# A helical minibinder for a Methanobacteriaceae nucleic acid-binding protein

The binder covered a surface of helix and flanking loops on its target, a nucleic acid-binding protein from Methanobacteriaceae. That surface mixed exposed aromatic rings with lysines and accessible backbone groups. All structures and binding effects described here were inferred by computation, and none was observed experimentally.

Target sequence: MNKPVFYDADCLECFLFVDATYILEELFSKIIIPEQVYNEIMEENTPSLVKRNFKKLKEGFVEIQEMPFGSSQYLAYKSIEKGFWSKAGQICGSGESAAMALAHLNNGIIASNNLSDVEEYIESLDIGLITSSMILTKALEMEIISEDTASSLYLAMIERGIKLPQDSFWEYFDKLYEIDCKRFLKNDFP

Starting binder, 63 residues: NKEEIKKLLKELKKELLKIFEKAVKDKDEEEKKEKRKIFKELFEEIKEELEEELRKKEEKENQ

Structure prediction before any mutation:
Amino acid sequence: MNKPVFYDADCLECFLFVDATYILEELFSKIIIPEQVYNEIMEENTPSLVKRNFKKLKEGFVEIQEMPFGSSQYLAYKSIEKGFWSKAGQICGSGESAAMALAHLNNGIIASNNLSDVEEYIESLDIGLITSSMILTKALEMEIISEDTASSLYLAMIERGIKLPQDSFWEYFDKLYEIDCKRFLKNDFP
Amino acid sequence: NKEEIKKLLKELKKELLKIFEKAVKDKDEEEKKEKRKIFKELFEEIKEELEEELRKKEEKENQ
Repeated sequence: MNKPVFYDADCLECFLFVDATYILEELFSKIIIPEQVYNEIMEENTPSLVKRNFKKLKEGFVEIQEMPFGSSQYLAYKSIEKGFWSKAGQICGSGESAAMALAHLNNGIIASNNLSDVEEYIESLDIGLITSSMILTKALEMEIISEDTASSLYLAMIERGIKLPQDSFWEYFDKLYEIDCKRFLKNDFP
Repeated sequence: NKEEIKKLLKELKKELLKIFEKAVKDKDEEEKKEKRKIFKELFEEIKEELEEELRKKEEKENQ
């Protein structure tokens, strides 16, 4: 049984920017986001292209998880946000904290590009992590996209101002993919 | 009512304490002391949020 994947805004927006969310459907069947991430995507300052591409997603592909006051997911979310699970008691952003709370409670994976904030939680929350670069690489391996498409999407993300770990897809593939899968997933890609 | 609020807060504190115990399970006493402070601050924020939610509900019913 595959572990559920919960998206932080930064990772989902990579695919929205380049209109490539079909990769997420092919790999994972659904996009699951907490309401805090939905709200972040719909903020006034979010680029209109991103909002437009999000609104085009078919009903049933996107699942928005609410955080009602007093629920177990609400308490988990607040505890992460307020630094309960970090080494130094550092606070964490609402979208990241909510996505990690859902992953924690559901034996799941957070999809996020914010390694500096999320990496320490892999062990403390017992969750997995996937990044947009890992997703692109897996899509190539599963023949969902071609080599040319993977390289073009990676560069298109950089052109949109997204910070990725290498200057090209092939550098990422050669240098980091295997390392990231071992570090973040214990080689158990969902 | 007042008794229902007290019961709800007791249940929320109980659930938050379970999260605390899980988070500090393998930590030393210095870390536990620091997390206890965060626990107290977070529980006070939850109490304030509950009181605010109840105030909003009361105002809505009076419209």

In the starting model, the binder's first helix laid Leu12 against target Phe69 and Gly70, while binder residues 16, 19, 22 and 23 together covered target Leu75, Phe84 and Trp85. The second helix ran from the target's Gly83–Ser86 loop, past Lys78 and Lys82, to Phe69 and Tyr74.

Each candidate was built from the current lead, the best design at that point, and compared with it. Throughout, residues numbered 69 and above belong to the target, and lower numbers to the binder.

## Lys22 to Gln and Ile38 to Asn

Changing Lys22 to Gln and Ile38 to Asn gave a large predicted gain in affinity. On the first helix, Gln22 rested against target Trp85 as the lysine had. On the second, Asn38 kept isoleucine's contact with target Phe84 and added a hydrogen bond to the backbone of Lys82, while binder Lys35 lost its bond to the Phe84 backbone.

A small amide can sit beside a ring and also satisfy a backbone group, which isoleucine's side chain cannot. That was a plausible source of the gain, but the substitutions were not separated. Both were carried forward into the new lead.

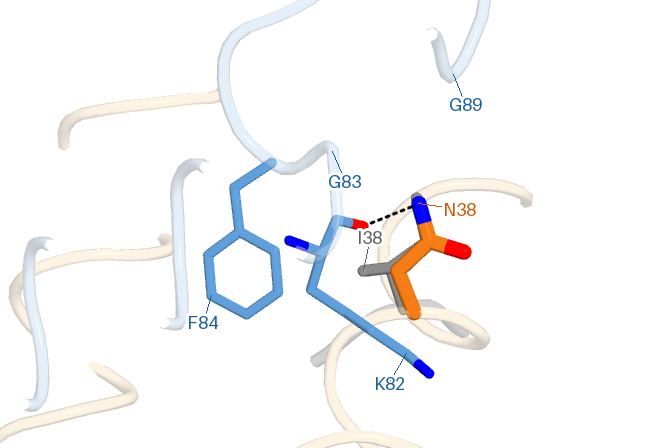
Ile38 to Asn, with the old side chain in gray, the new one in orange, and target Lys82, Gly83, Phe84 and Gly89 in blue. Here and below, any dashes link polar atoms that lie close in one sampled model; the description keeps to bonds found in a majority of the models.

## Lys27 to Tyr

Lys27 to Tyr was expected to enhance affinity. From the loop between the binder's helices, the lysine had only grazed target Phe84, Trp85 and Ser86. Tyrosine formed hydrogen bonds to the backbone of Phe84 and Ser86 and leaned against Lys87. Binder Glu31 also reached Lys87, although Lys35 no longer lay against Phe84.

A rigid ring tipped with a hydroxyl probably suited this loop because it offered both a surface for the target's lysine and a partner for its backbone. This candidate became the current lead.

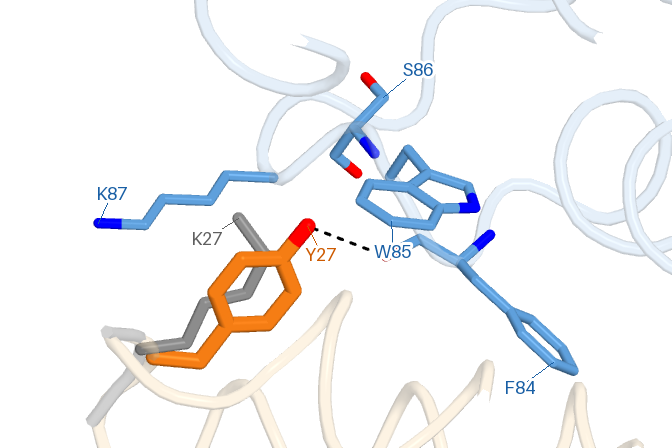
Lys27 to Tyr, shown with target Phe84, Trp85, Ser86 and Lys87.

## Leu42 to Glu and Glu49 to Pro

Pairing Leu42 to Glu with Glu49 to Pro brought a large predicted loss. Leu42, in the second helix, had touched target Lys78, Lys82 and Phe84. Glutamate gave up Lys78 but formed a salt bridge with Lys82. Pro49 kept neither of Glu49's partners, Phe69 and Tyr74, and Tyr27 traded its backbone bonds for one to Lys87.

A charge beside Phe84, a proline within the helix, or both could have outweighed the new salt bridge. Neither substitution was kept.

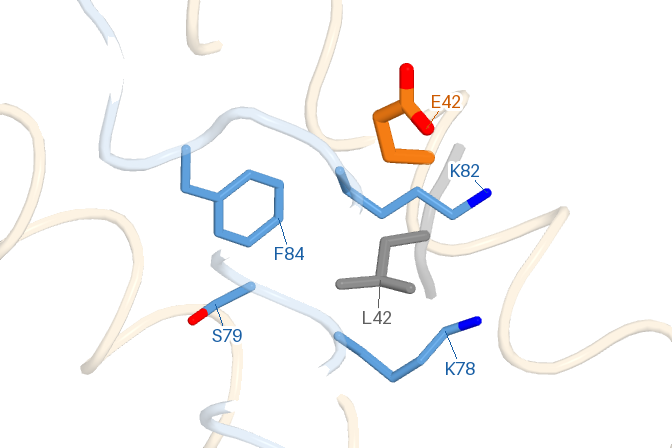
Leu42 to Glu, shown with target Lys78, Ser79, Lys82 and Phe84.

## Glu45 to Pro

Glu45 to Pro was expected to reduce affinity sharply. The salt bridge to target Lys82 disappeared, and proline found no lasting partner. One turn along the second helix, Glu49 also lost its contact with Phe69 and its hydrogen bond to Tyr74.

Proline lacks the backbone NH that a helix needs, so the spreading damage suggested a distorted helix beyond the loss of one ion pair. The candidate was dropped.

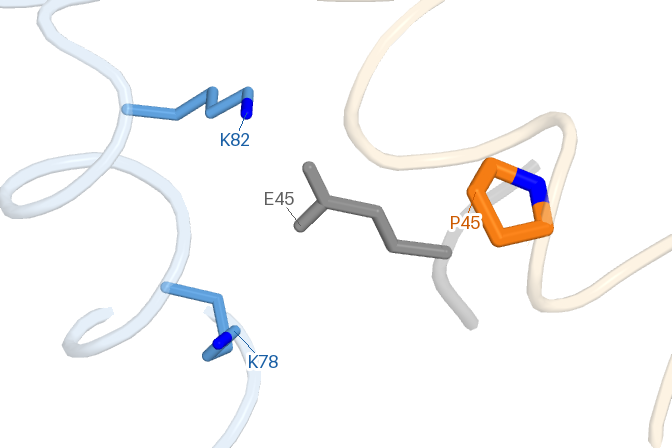
Glu45 to Pro, shown with target Lys78 and Lys82.

## Glu15 to Ile and Glu49 to Gln

With Glu15 changed to Ile and Glu49 to Gln, predicted affinity was essentially unchanged. Ile15, on the first helix, settled against target Leu75, which the glutamate had only brushed. Gln49 stayed beside Phe69 but lost the contact and hydrogen bond with Tyr74.

Either both changes mattered little or a gain offset a loss. The current lead stood.

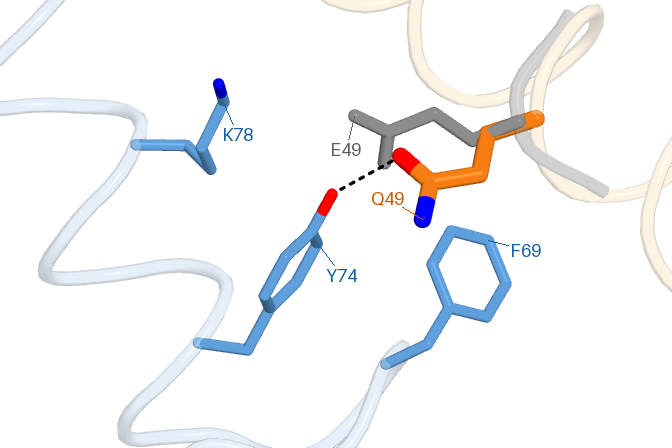
Glu49 to Gln, shown with target Phe69, Tyr74 and Lys78.

## Leu12 to Glu and Gln22 to Asp

A large predicted loss followed when Leu12 went to Glu and Gln22 to Asp. Leu12 had covered target Phe69 and Gly70, and Gln22 had rested on Trp85. The variant could not be placed reliably on the target, so its contacts could not be read.

Both substitutions put carboxylates on the first helix opposite aromatic surface, where shedding their water would probably be costly. Their separate effects were unknown, and both were discarded.

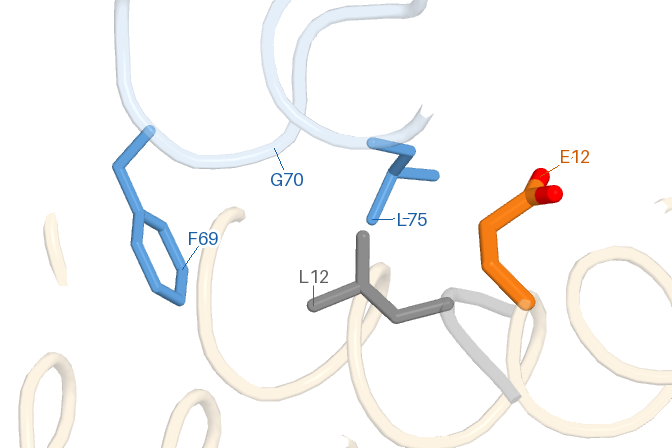
Leu12 to Glu, with the variant laid onto the earlier design's pose beside target Phe69, Gly70 and Leu75.

## Glu15 to Thr

Glu15 to Thr made no appreciable difference to predicted affinity. Threonine, branched like isoleucine, made a fuller contact with target Leu75 than glutamate had. With no other substitution to mask it, this result suggested that the extra contact was worth little. The lead kept Glu15.

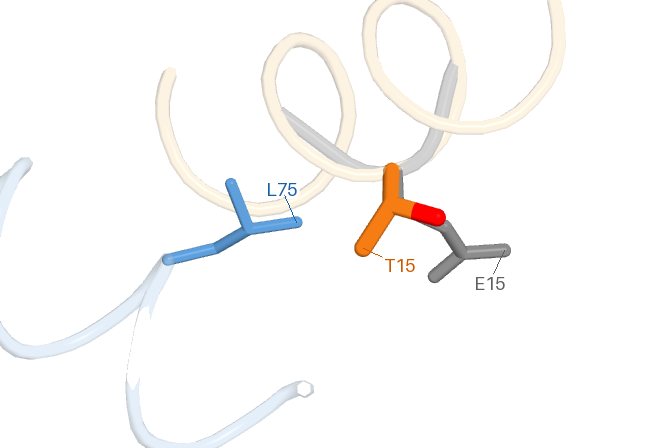
Glu15 to Thr, shown with target Leu75.

## Leu42 to Pro

For Leu42 to Pro, the predicted loss was large. Proline retained target Phe84 but let go of Lys78 and Lys82. Binder Tyr27 lost both backbone hydrogen bonds, and new salt bridges from Glu31 to Lys87 and Glu49 to Lys82 did not compensate.

Removing leucine's nonpolar bulk while straining the helix probably unsettled the fit as far away as the binder's loop. Leu42 stayed in the lead.

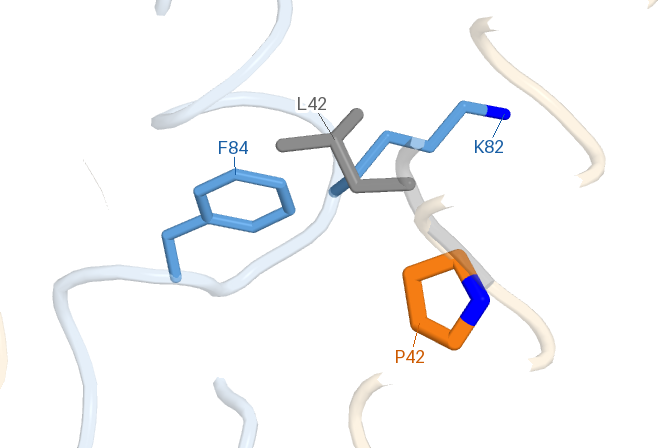
Leu42 to Pro, with the old binder laid onto the new pose beside target Lys82 and Phe84.

## Phe20 to Arg

Phe20 to Arg was expected to reduce affinity greatly. In the current lead, this first-helix ring lay against target Phe84, whereas arginine held no consistent target contact. Binder Leu16 moved from Phe84 to Leu75, and Asn38 lost its bond to the Lys82 backbone.

Phe20 appeared to be part of a nonpolar cradle for Phe84 that a flexible, charged side chain could not maintain. The substitution was rejected.

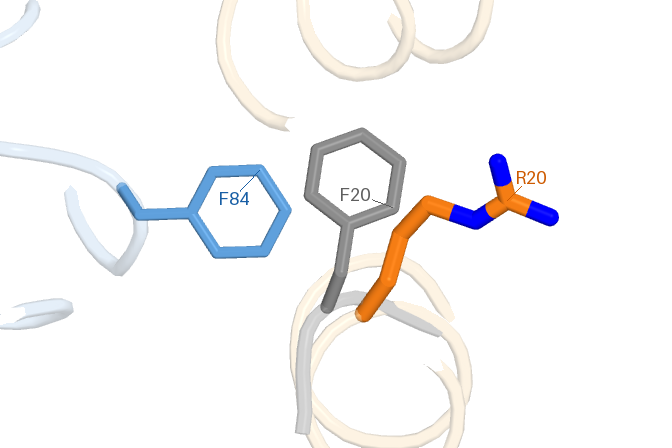
Phe20 to Arg, shown with target Phe84.

## Glu41 to Tyr and Leu50 to Thr

Glu41 to Tyr together with Leu50 to Thr left predicted affinity about level. Both lay on the second helix. Glu41 had touched target Lys82 and formed a salt bridge with it, while Tyr41 had no stable partner. Thr50 still reached Phe69, and Glu45 gained a salt bridge to Lys78.

The Glu41 bridge thus seemed dispensable, perhaps because Glu45 also served the target's lysines. Neither substitution was adopted.

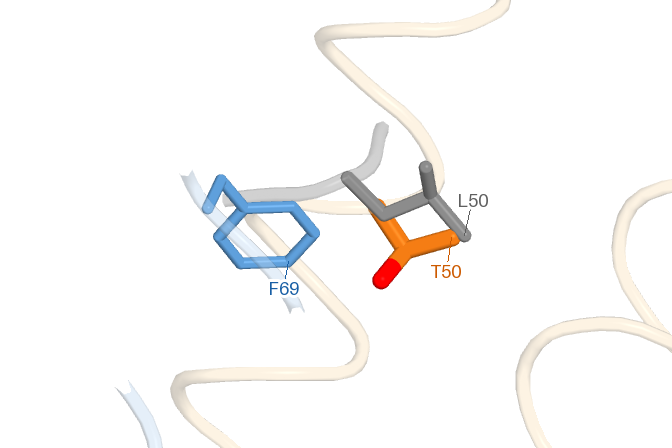
Leu50 to Thr, shown with target Phe69.

## Ile46 to Val

Ile46 to Val produced neither a predicted gain nor a loss. Valine, one carbon smaller, met target Phe69 from the second helix as isoleucine had. The smaller branched side chain was apparently enough, and the lead was unchanged.

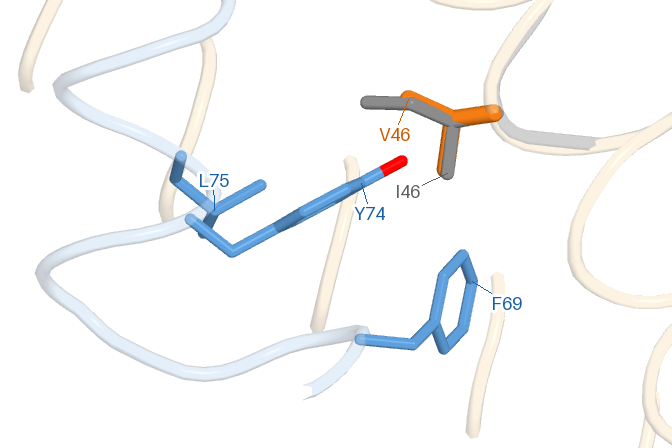
Ile46 to Val, shown with target Phe69, Tyr74 and Leu75.

## Glu45 to Gln and Glu49 to Leu

After Glu45 to Gln and Glu49 to Leu, predicted affinity remained much the same. Gln45 merely skimmed target Lys82, with no salt bridge. Leu49 kept Phe69 but lost Tyr74.

Both replacements suit a helix, so their tolerance suggested that the earlier prolines had done harm mainly through the backbone. The lead retained both glutamates.

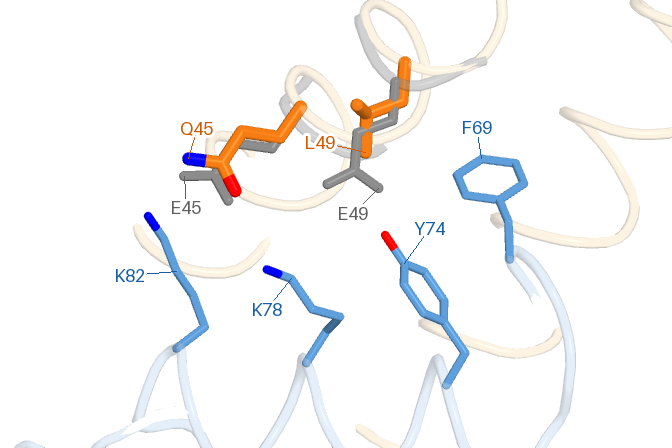
Glu45 to Gln and Glu49 to Leu, shown with target Phe69, Tyr74, Lys78 and Lys82.

## Leu12 to Ile

Leu12 to Ile was expected to leave affinity about where it was. Isoleucine kept target Gly70 and exchanged Phe69 for Leu75, while binder Glu15 gained a hydrogen bond to Ser72 and contact with Leu75. Position 12 seemed to accept a different nonpolar shape, but the substitution was not carried forward.

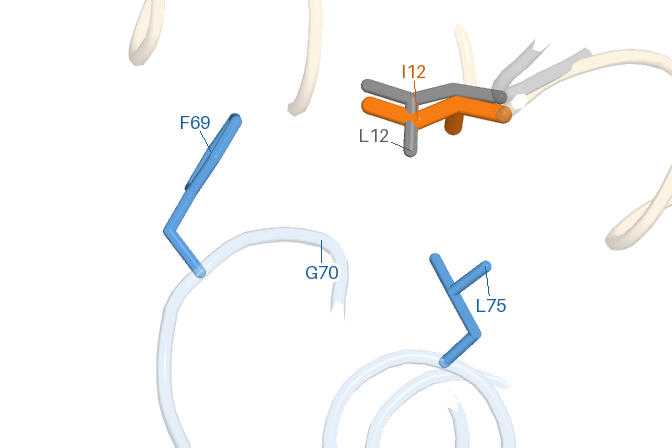
Leu12 to Ile, shown with target Phe69, Gly70 and Leu75.

## Leu42 to Lys

Changing Leu42 to Lys led to a large predicted loss. Lysine lost target Lys78 and made only glancing contact with Lys82 and Phe84. The binder shifted, separating Leu12 from Gly70 and Gln22 from Trp85, and breaking Tyr27's bond to Phe84.

Repulsion from the target's lysines may have contributed. However, glutamate and proline here had also accompanied large predicted losses, so the common explanation was probably the loss of leucine's nonpolar fit. The candidate was set aside.

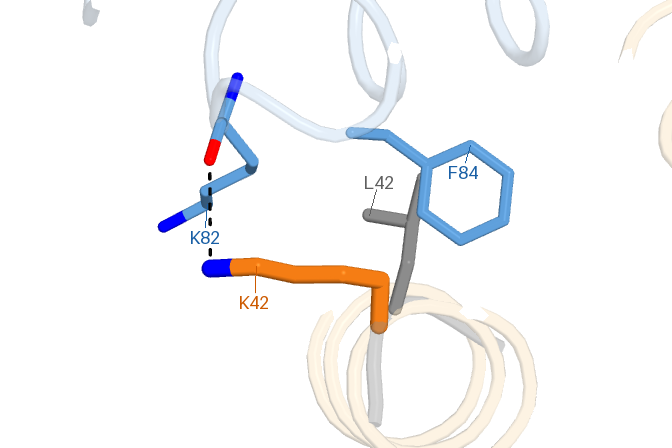
Leu42 to Lys, with the old binder laid onto the new pose beside target Lys82 and Phe84.

## Tyr27 to Thr and Glu41 to Tyr

Tyr27 to Thr combined with Glu41 to Tyr was expected to reduce affinity substantially. Neither new residue held onto the target, so Tyr27's backbone bonds and Lys87 contact vanished along with Glu41's bridge to Lys82. Binder Asn38 lost its bond to Lys82, and Leu16 left Phe84.

Tyr41 had been tolerated alongside Thr50, which pointed toward Thr27 as the likelier cause, its hydroxyl probably lacking the reach of tyrosine's. Neither substitution was kept.

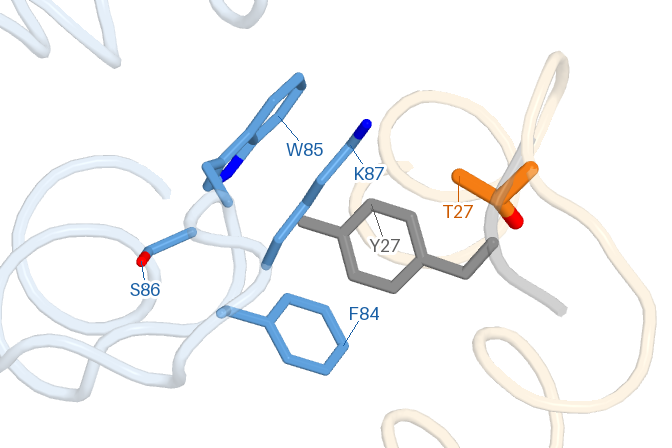
Tyr27 to Thr, shown with target Phe84, Trp85, Ser86 and Lys87.

## The final design and what the target favored

The best design carried Lys22 to Gln, Lys27 to Tyr and Ile38 to Asn. It showed a large predicted gain over the start, with a confidently modelled interface.

Final binder: NKEEIKKLLKELKKELLKIFEQAVKDYDEEEKKEKRKNFKELFEEIKEELEEELRKKEEKENQ

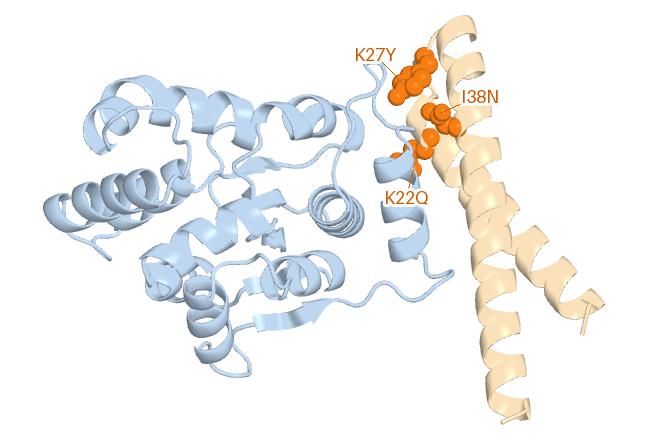
The final complex, with the target in pale blue, the binder in pale orange and the side chains that differ from the start as orange spheres.

The predictions favored a nonpolar cradle around target Phe84, with binder Phe20 and Leu42 as its best-supported members, joined by Leu16, Ala23 and Phe39. Leu42 also spanned the stems of target Lys78 and Lys82. Around this center, they favored hydrogen bonds to the target's backbone, especially from the long aromatic side chain of Tyr27. The amides Asn38 and Gln22 were supported only as a pair.

Elsewhere there was more latitude. Positions 12 and 46 accepted other branched nonpolar residues, and positions 15, 41, 45, 49 and 50 tolerated changes without a predicted gain. The predictions argued against proline in the second helix, charge at positions 20 or 42, acids at 12 and 22 together, and probably a short side chain at 27. Preserving the fit around Phe84 and its loop appeared to matter more than adding salt bridges.